A phenylalanine sits beside a proline in a loop of the bacterial ribonuclease VapC, on a surface that also carries several arginines. This is the site for a helical minibinder of 82 residues. All structures and shifts in binding described here come from computation, not experiment.

Target sequence: MSDLLVDTDVLVDHLRGARRLDVAGRAASYSTITRCELFAGRATDEDRVRRLLAPFRELAVDRAVAERAGRIRRETGLRTPDALIAATAVEHGLALLTRNRAEFGRVAGLRMADLAGS

Starting binder: NILDLKLDPNSPETLELLKKIGIALLEADKPIDANPEGVERLIEDLKNIKSVKEAAEEAEDAAWIAGEFEIAEWLHRQFGKQ

In silico complex, binder last:
């Protein structure tokens, strides 16, 4: 199993230069929720965001993801965007790449990817 | 070796080299297939970039994503303040 779901905070860190994205040769996806959150940034360079996301697979919130996210939110208290991201990872069998391991670690069935070391 | 080159950030030759680097990275290291149609569209966008600043940003991003960290850091040092 080598496929990733990349969380918003990892991509924000990359765009800011704080920590560059390193997928370590793994196939990566992202949620449309992450696209929403990146476009919500006050000083967003939209073309840069579109180009960054272009090589990755985009996963939409469908009924199954939405319903699982509701259960995750009920069970863990995660905010809706995070619950949707976690549900996407679980429904698609992806390991979540995020800096927010403590919050997501409460989600049953969610695998956490290691942040690649460089 | 490309890492030994010093590039004039204002030359048309630099613009074309940066495009070639970005495209080569996308073609060689990306066929792990997350979104091949998206990669093809990105490659076409890169061919039409007119700015050294944009071309360098895109080449650097491609290098980071591909795990080519020496190339990515070299690009950042050469162009990251532009």
């Amino acid at each position: 199993m080598s496929d990733l779901l990349v969380d918003t905070d990892v991509l924000v860190d990359h765009l800011r230069g704080a920590r560059r994205l390193d997928v370590a040769g793994r196939a990566a996806s992202y949620s449309t929720i992450t696209r929403c959150e990146l476009f919500a940034g006050r000083a967003t360079d939209e073309d840069r965001v579109r180009r960054l996301l272009a090589p990755f697979r985009e996963l939409a919130v469908d009924r199954a993801v939405a319903e699982r996210a509701g259960r995750i939110r009920r069970e863990t208290g995660l905010r809706t965007p995070d619950a949707l991201i976690a549900a996407t990872a679980v429904e698609h069998g992806l390991a979540l790449l995020t800096r927010n391991r403590a919050e997501f670690g409460r989600v049953a069935g969610l695998r956490m990817a290691d942040l690649a070391g460089s | 070796n490309i890492l030994d080159l010093k590039l004039d950030p204002n030359s048309p030759e630099t613009l074309e080299l940066l495009k070639k680097i970005g495209i080569a990275l996308l073609e060689a290291d990306k066929p792990i297939d997350a979104n091949p149609e998206g990669v093809e569209r990105l490659i076409e966008d890169l061919k039409n970039i007119k700015s050294v600043k944009e071309a360098a940003e895109e080449a650097e991003d491609a290098a980071w994503i591909a795990g080519e960290f020496e190339i990515a850091e070299w690009l950042h040092r050469q162009f990251g303040k532009q």

Each trial alters the reference, meaning the best binder so far.

## Trial 1: D45E

What does D45E do in helix 2, where the binder's Asp45 has no lasting target contact? The modelled interaction gets stronger, and the change is kept. Glu45 just reaches the target's Arg51, so the extra length may bring opposite charges closer.

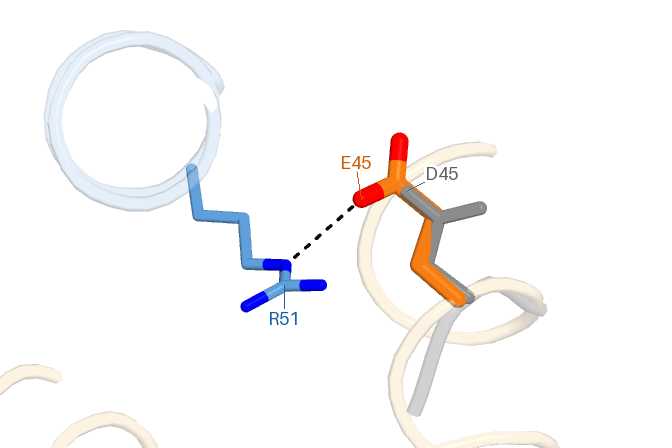
D45E beside target Arg51, with the old side chain gray, the new one orange and target residues blue. In every panel, a dashed line is a polar contact in that particular model; the text counts only contacts that most of the models share.

## Trial 2: E57L

The binder's Glu57, in helix 3, lies against the target's Arg48 and forms a salt bridge with it, so how does E57L fare? Predicted binding is far worse, and the reference stays. The variant cannot be placed reliably, perhaps because leucine offers the arginine no opposing charge.

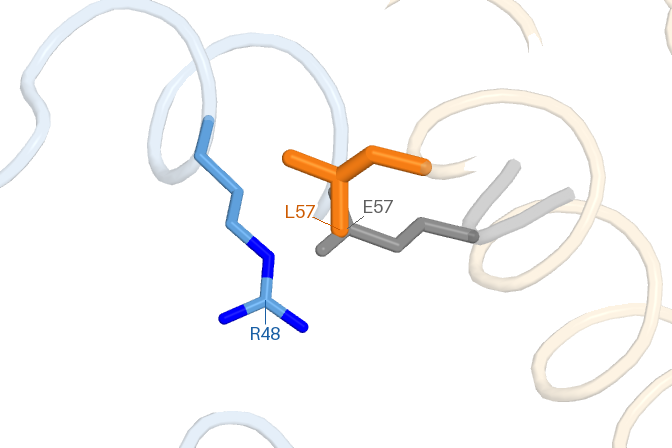
E57L beside target Arg48.

## Trial 3: D29Y

What follows from D29Y in helix 1, where the binder's Asp29 has no regular partner on the target? The variant is predicted to bind better and becomes the reference. Tyr29 rests on the target's Gly25 and Arg26 and hydrogen-bonds to the Arg26 backbone, apparently spanning a gap that aspartate cannot.

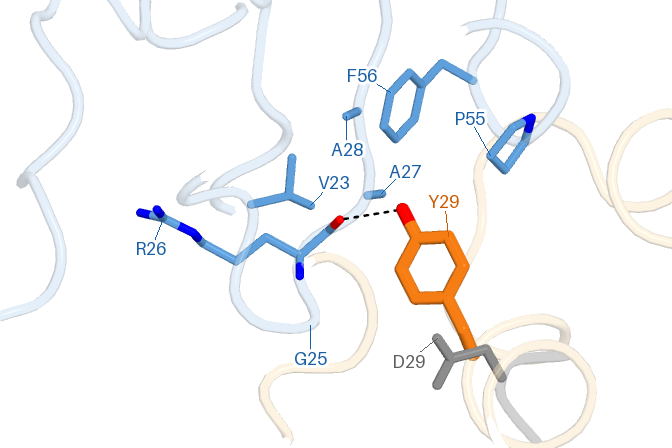
D29Y with target Gly25, Arg26, Pro55 and Phe56.

## Trial 4: E73D

Does E73D matter, when the binder's Glu73 in helix 4 only grazes the target's Arg20? The modelled interaction gets much weaker, so Glu73 stays. No dependable binding arrangement emerges, and so faint a contact hardly explains the loss.

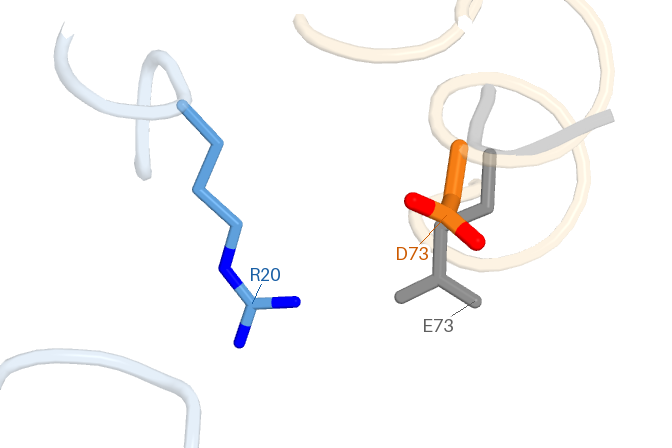
E73D overlaid on the reference pose, near target Arg20.

## Trial 5: E73K

What about E73K, which reverses the charge of that same glutamate near the target's Arg20? This variant is also predicted to bind far worse and is dropped. Its placement is uncertain. Repulsion could contribute, but aspartate keeps the charge and suffers too, so charge is unlikely to be the whole story.

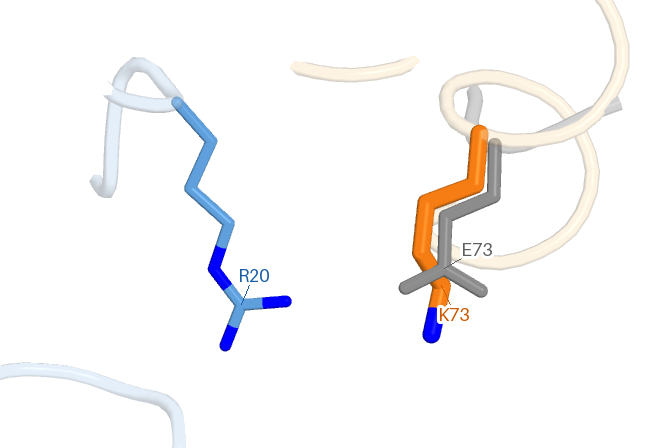
E73K overlaid on the reference pose, near target Arg20.

## Trial 6: I65E

In helix 3, the binder's Ile65 touches the target's Leu21 and Phe56 and shares a backbone hydrogen bond with its Gly25, so what does I65E do? It greatly weakens the modelled interaction and is rejected. The binder finds no convincing position, probably because burying a charge against nonpolar side chains is costly.

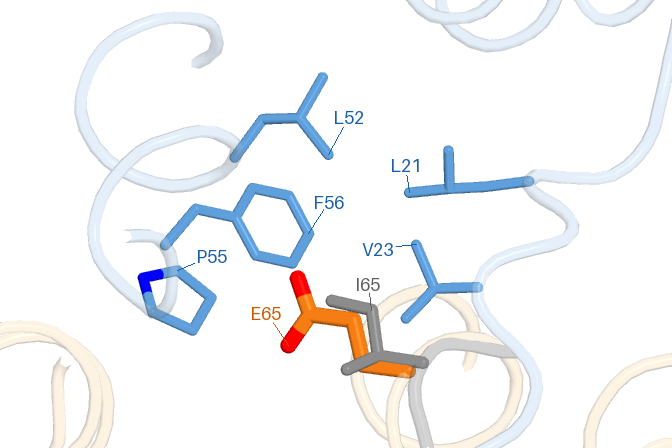
I65E overlaid on the reference pose, with target Leu21, Val23 and Phe56.

## Trial 7: N35K/E45T/A66S

The binder's loop residue Asn35 hydrogen-bonds to the backbone of target Ala54 and Phe56 and leans on Phe56 and Arg57. Binder Glu45 brushes target Arg51, as binder Ala66 does target Ala24 and Gly25. How does N35K/E45T/A66S fare?

Predicted binding is much worse, and the reference stands. No trustworthy complex results. Losing the asparagine's hydrogen bonds is a plausible cause, though no change is tested alone.

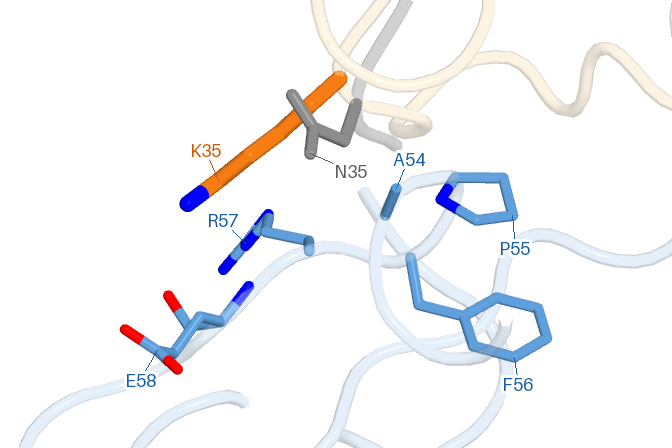
N35K with target Ala54, Phe56 and Arg57.

## Trial 8: G38L

What happens when G38L adds a side chain in helix 2, where the binder's Gly38 skims the target's Ala54? The modelled interaction becomes far weaker, so glycine remains. The variant has no settled placement, and leucine may be too bulky for this close approach.

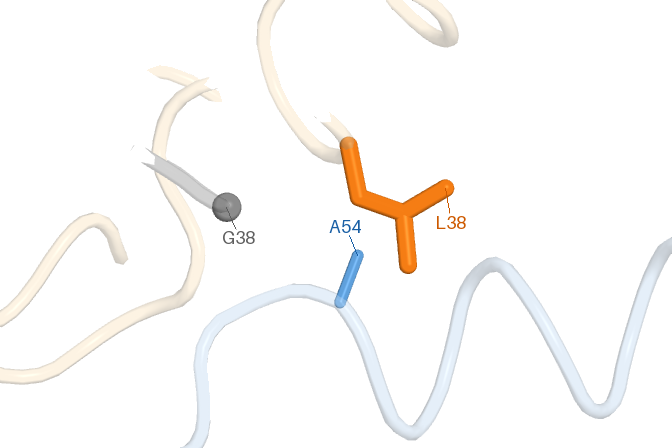
G38L beside target Ala54.

## Trial 9: E58I

The binder's Glu58, in helix 3, lies along the target's Arg51 and pairs with its charge, so what comes of E58I? Binding is predicted to be better, giving a new reference. Ile58 still presses against Arg51, while the binder's Glu45 gains a salt bridge to it. Isoleucine probably suits the arginine's hydrocarbon stem, leaving the charged tip to neighbouring glutamates.

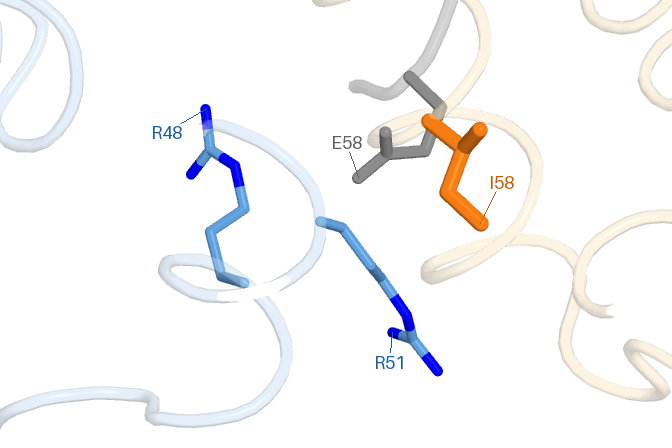
E58I with target Arg48 and Arg51.

## Trial 10: D33S/D61F/F69H

The binder's Asp33, in a loop, touches target Pro55, and its Phe69, in helix 4, touches target Ala24. In helix 3, binder Asp61 meets the target through a hydrogen bond to His14, a salt bridge to Arg48 and contact with Leu52. What does D33S/D61F/F69H bring?

The modelled interaction strengthens, and all three changes carry forward. Ser33 hydrogen-bonds to the target's Pro55 backbone, Phe61 covers target Leu52, Pro55 and Phe56, and His69 hydrogen-bonds to target Asp22. Any of these could account for the gain.

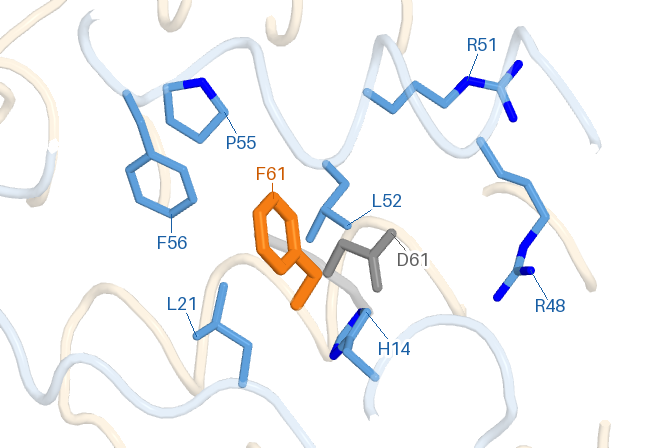
D61F with target His14, Arg48, Leu52, Pro55 and Phe56.

## Trial 11: S33L

What is the effect of S33L, given the hydrogen bond from the binder's Ser33 to the target's Pro55 backbone? The variant is predicted to bind far worse, and serine stays. Leu33 makes no persistent contact, which suggests that this loop position suits a small polar residue.

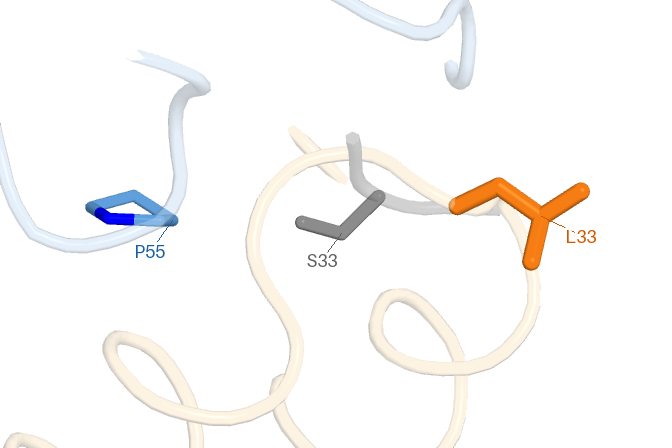
S33L beside target Pro55.

## Trial 12: Y29F/E54W

The binder's Tyr29 now touches target Val23, Gly25, Arg26, Pro55 and Phe56, still bonding to the Arg26 backbone. Binder Glu54, in helix 3, forms a salt bridge with target Arg51. How does Y29F/E54W compare?

Its modelled interaction is much weaker, so neither change is kept. Phe29 retains only target Pro55, and Trp54 lies against target Arg48. The missing hydroxyl, the lost salt bridge or both may be responsible.

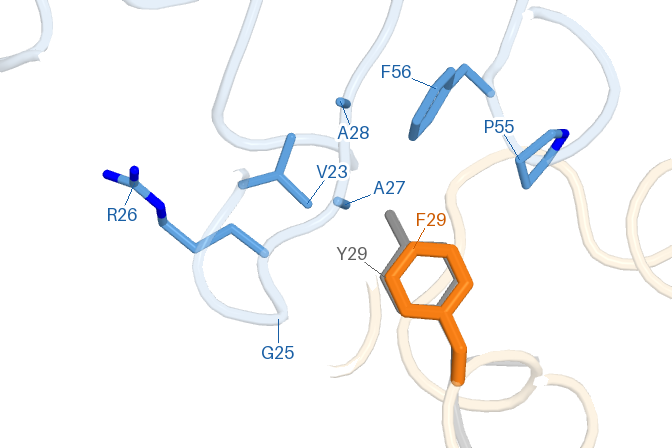
Y29F with target Gly25, Arg26, Pro55 and Phe56.

## Trial 13: F61Y/W64I

What does F61Y/W64I do in helix 3, where binder Phe61 covers target Leu52, Pro55 and Phe56, and binder Trp64 meets target Arg20 and Asp22? Predicted binding is about the same, and the reference holds. Tyr61 adds contact with target His14 and a hydrogen bond to the Leu52 backbone. Ile64 keeps Arg20, but both it and binder His69 lose Asp22, so gains and losses may cancel.

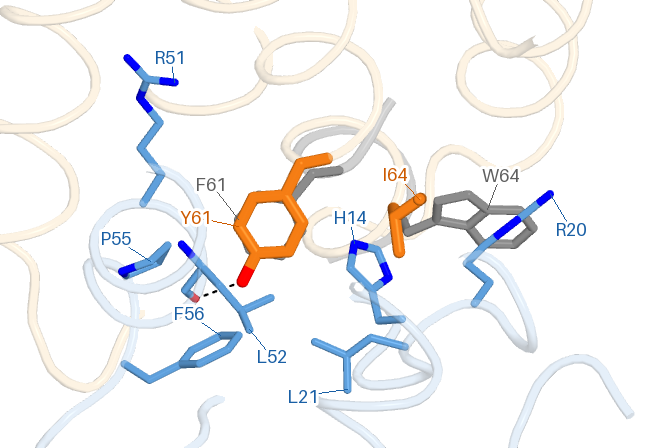
F61Y/W64I with target His14, Arg20, Leu52 and Phe56.

## Trial 14: H69R

The binder's His69 touches and hydrogen-bonds to the target's Asp22, so what follows from H69R? The modelled interaction is essentially unchanged, and histidine stays. Arg69 holds no stable contact, implying that the bond to Asp22 contributes little.

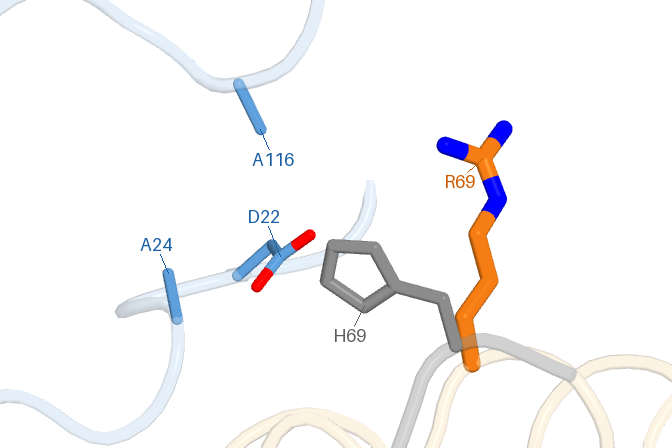
H69R with target Asp22, Ala24 and Ala116.

## Trial 15: Y29F/E45A/E73D

Binder Tyr29 bonds to the target's Arg26 backbone, binder Glu45 pairs with target Arg51, and binder Glu73 now lacks a consistent partner. What results from Y29F/E45A/E73D?

The variant is predicted to bind much worse and is set aside. Phe29 again touches only target Pro55, while Ala45 and Asp73 make no lasting contact. The lost hydroxyl and salt bridge may both matter, but E73D alone is already damaging in trial 4.

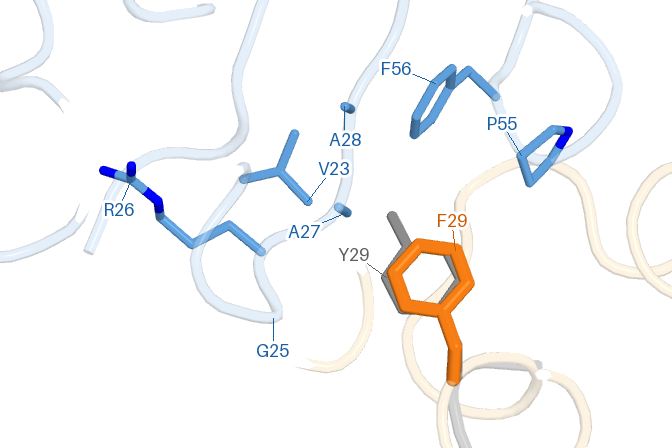
Y29F with target Val23, Arg26, Pro55 and Phe56.

## Trial 16: F61D/W64Y

With binder Phe61 on target Leu52, Pro55 and Phe56, and binder Trp64 on target Arg20 and Asp22, how does F61D/W64Y fare? The modelled interaction gets stronger, and both changes join the reference. Asp61 regains its hydrogen bond to target His14 and salt bridge to target Arg48, while Tyr64 rests on His14 and Arg20. Polar pairing may serve here as well as aromatic packing does, though the two changes cannot be judged separately.

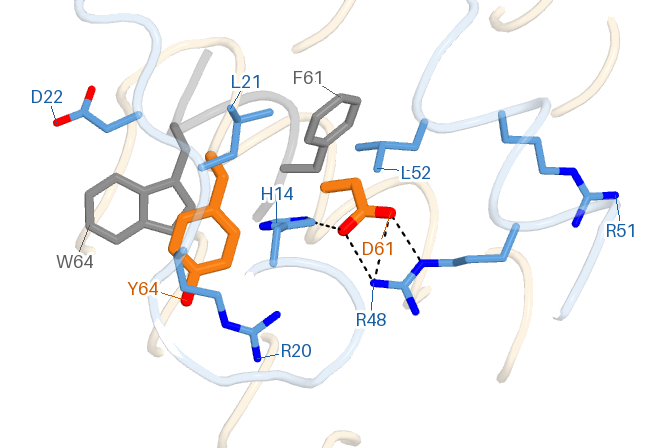
F61D/W64Y with target His14, Arg20, Arg48 and Leu52.

## Trial 17: A28V/A34G/G38L

What does A28V/A34G/G38L do, when binder Ala28 has no regular contact, binder Ala34 touches target Arg57 and binder Gly38 grazes target Ala54? Predicted binding is far worse, leaving the reference in place. Val28 gains no partner, Gly34 only brushes target Pro55 and Arg57, and Leu38 presses on Ala54. The binder's Asn35 loses its hydrogen bonds to the target backbone. Crowding by leucine would fit trial 8, although a more flexible loop could also contribute.

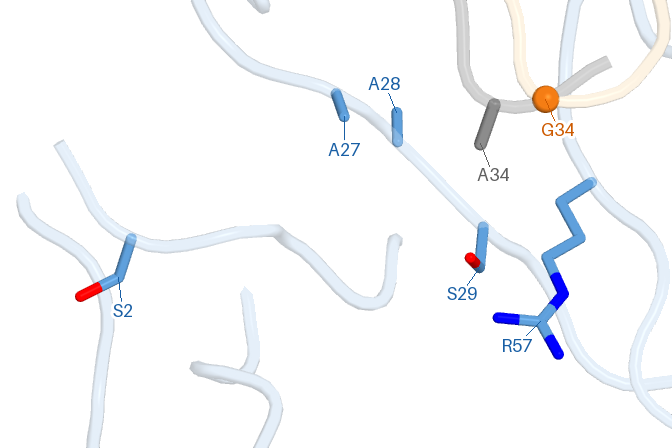
A34G with target Ser2, Ala27 and Arg57.

## What does this target want from a binder?

The best design overall carries D29Y/D33S/D45E/E58I/W64Y/F69H and is predicted to bind far better than the start, in a confidently modelled complex.

Final binder: NILDLKLDPNSPETLELLKKIGIALLEAYKPISANPEGVERLIEELKNIKSVKEAAEIAEDAAYIAGEHEIAEWLHRQFGKQ

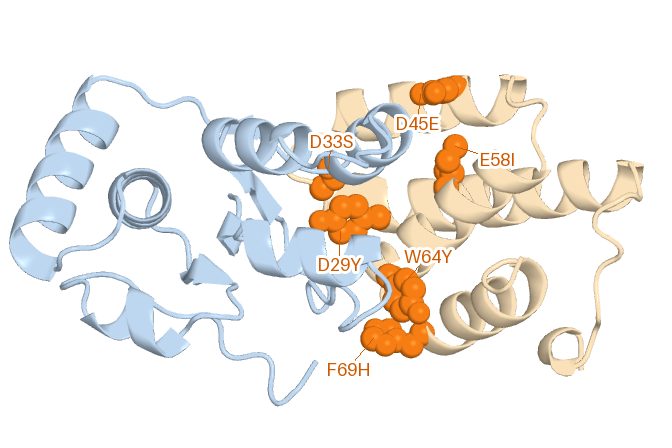
The whole final complex, with the target pale blue, the binder pale orange and side chains that differ from the start as orange spheres.

The predictions favor hydrogen bonds to the target's backbone: binder Tyr29 reaches target Arg26, and the small polar Ser33 and Asn35 address the target's stretch from Ala54 to Phe56. Nonpolar binder residues Val39, Leu42 and Ile65 cover the patch around target Pro55 and Phe56.

Around the target's arginines, they favor acids combined with packing. Target Arg51 takes binder Ile58 alongside Glu45 and Glu54, target Arg48 takes binder Glu57 and Asp61, and target His14 and Arg20 accommodate binder Tyr64.

Binder positions 61, 64 and 69 tolerate some variety. The predictions argue against leucine at 33, 38 or 57, an acid at 65, and aspartate or lysine in place of Glu73. They also discourage replacing Tyr29 or Asn35, although that evidence comes from combined changes.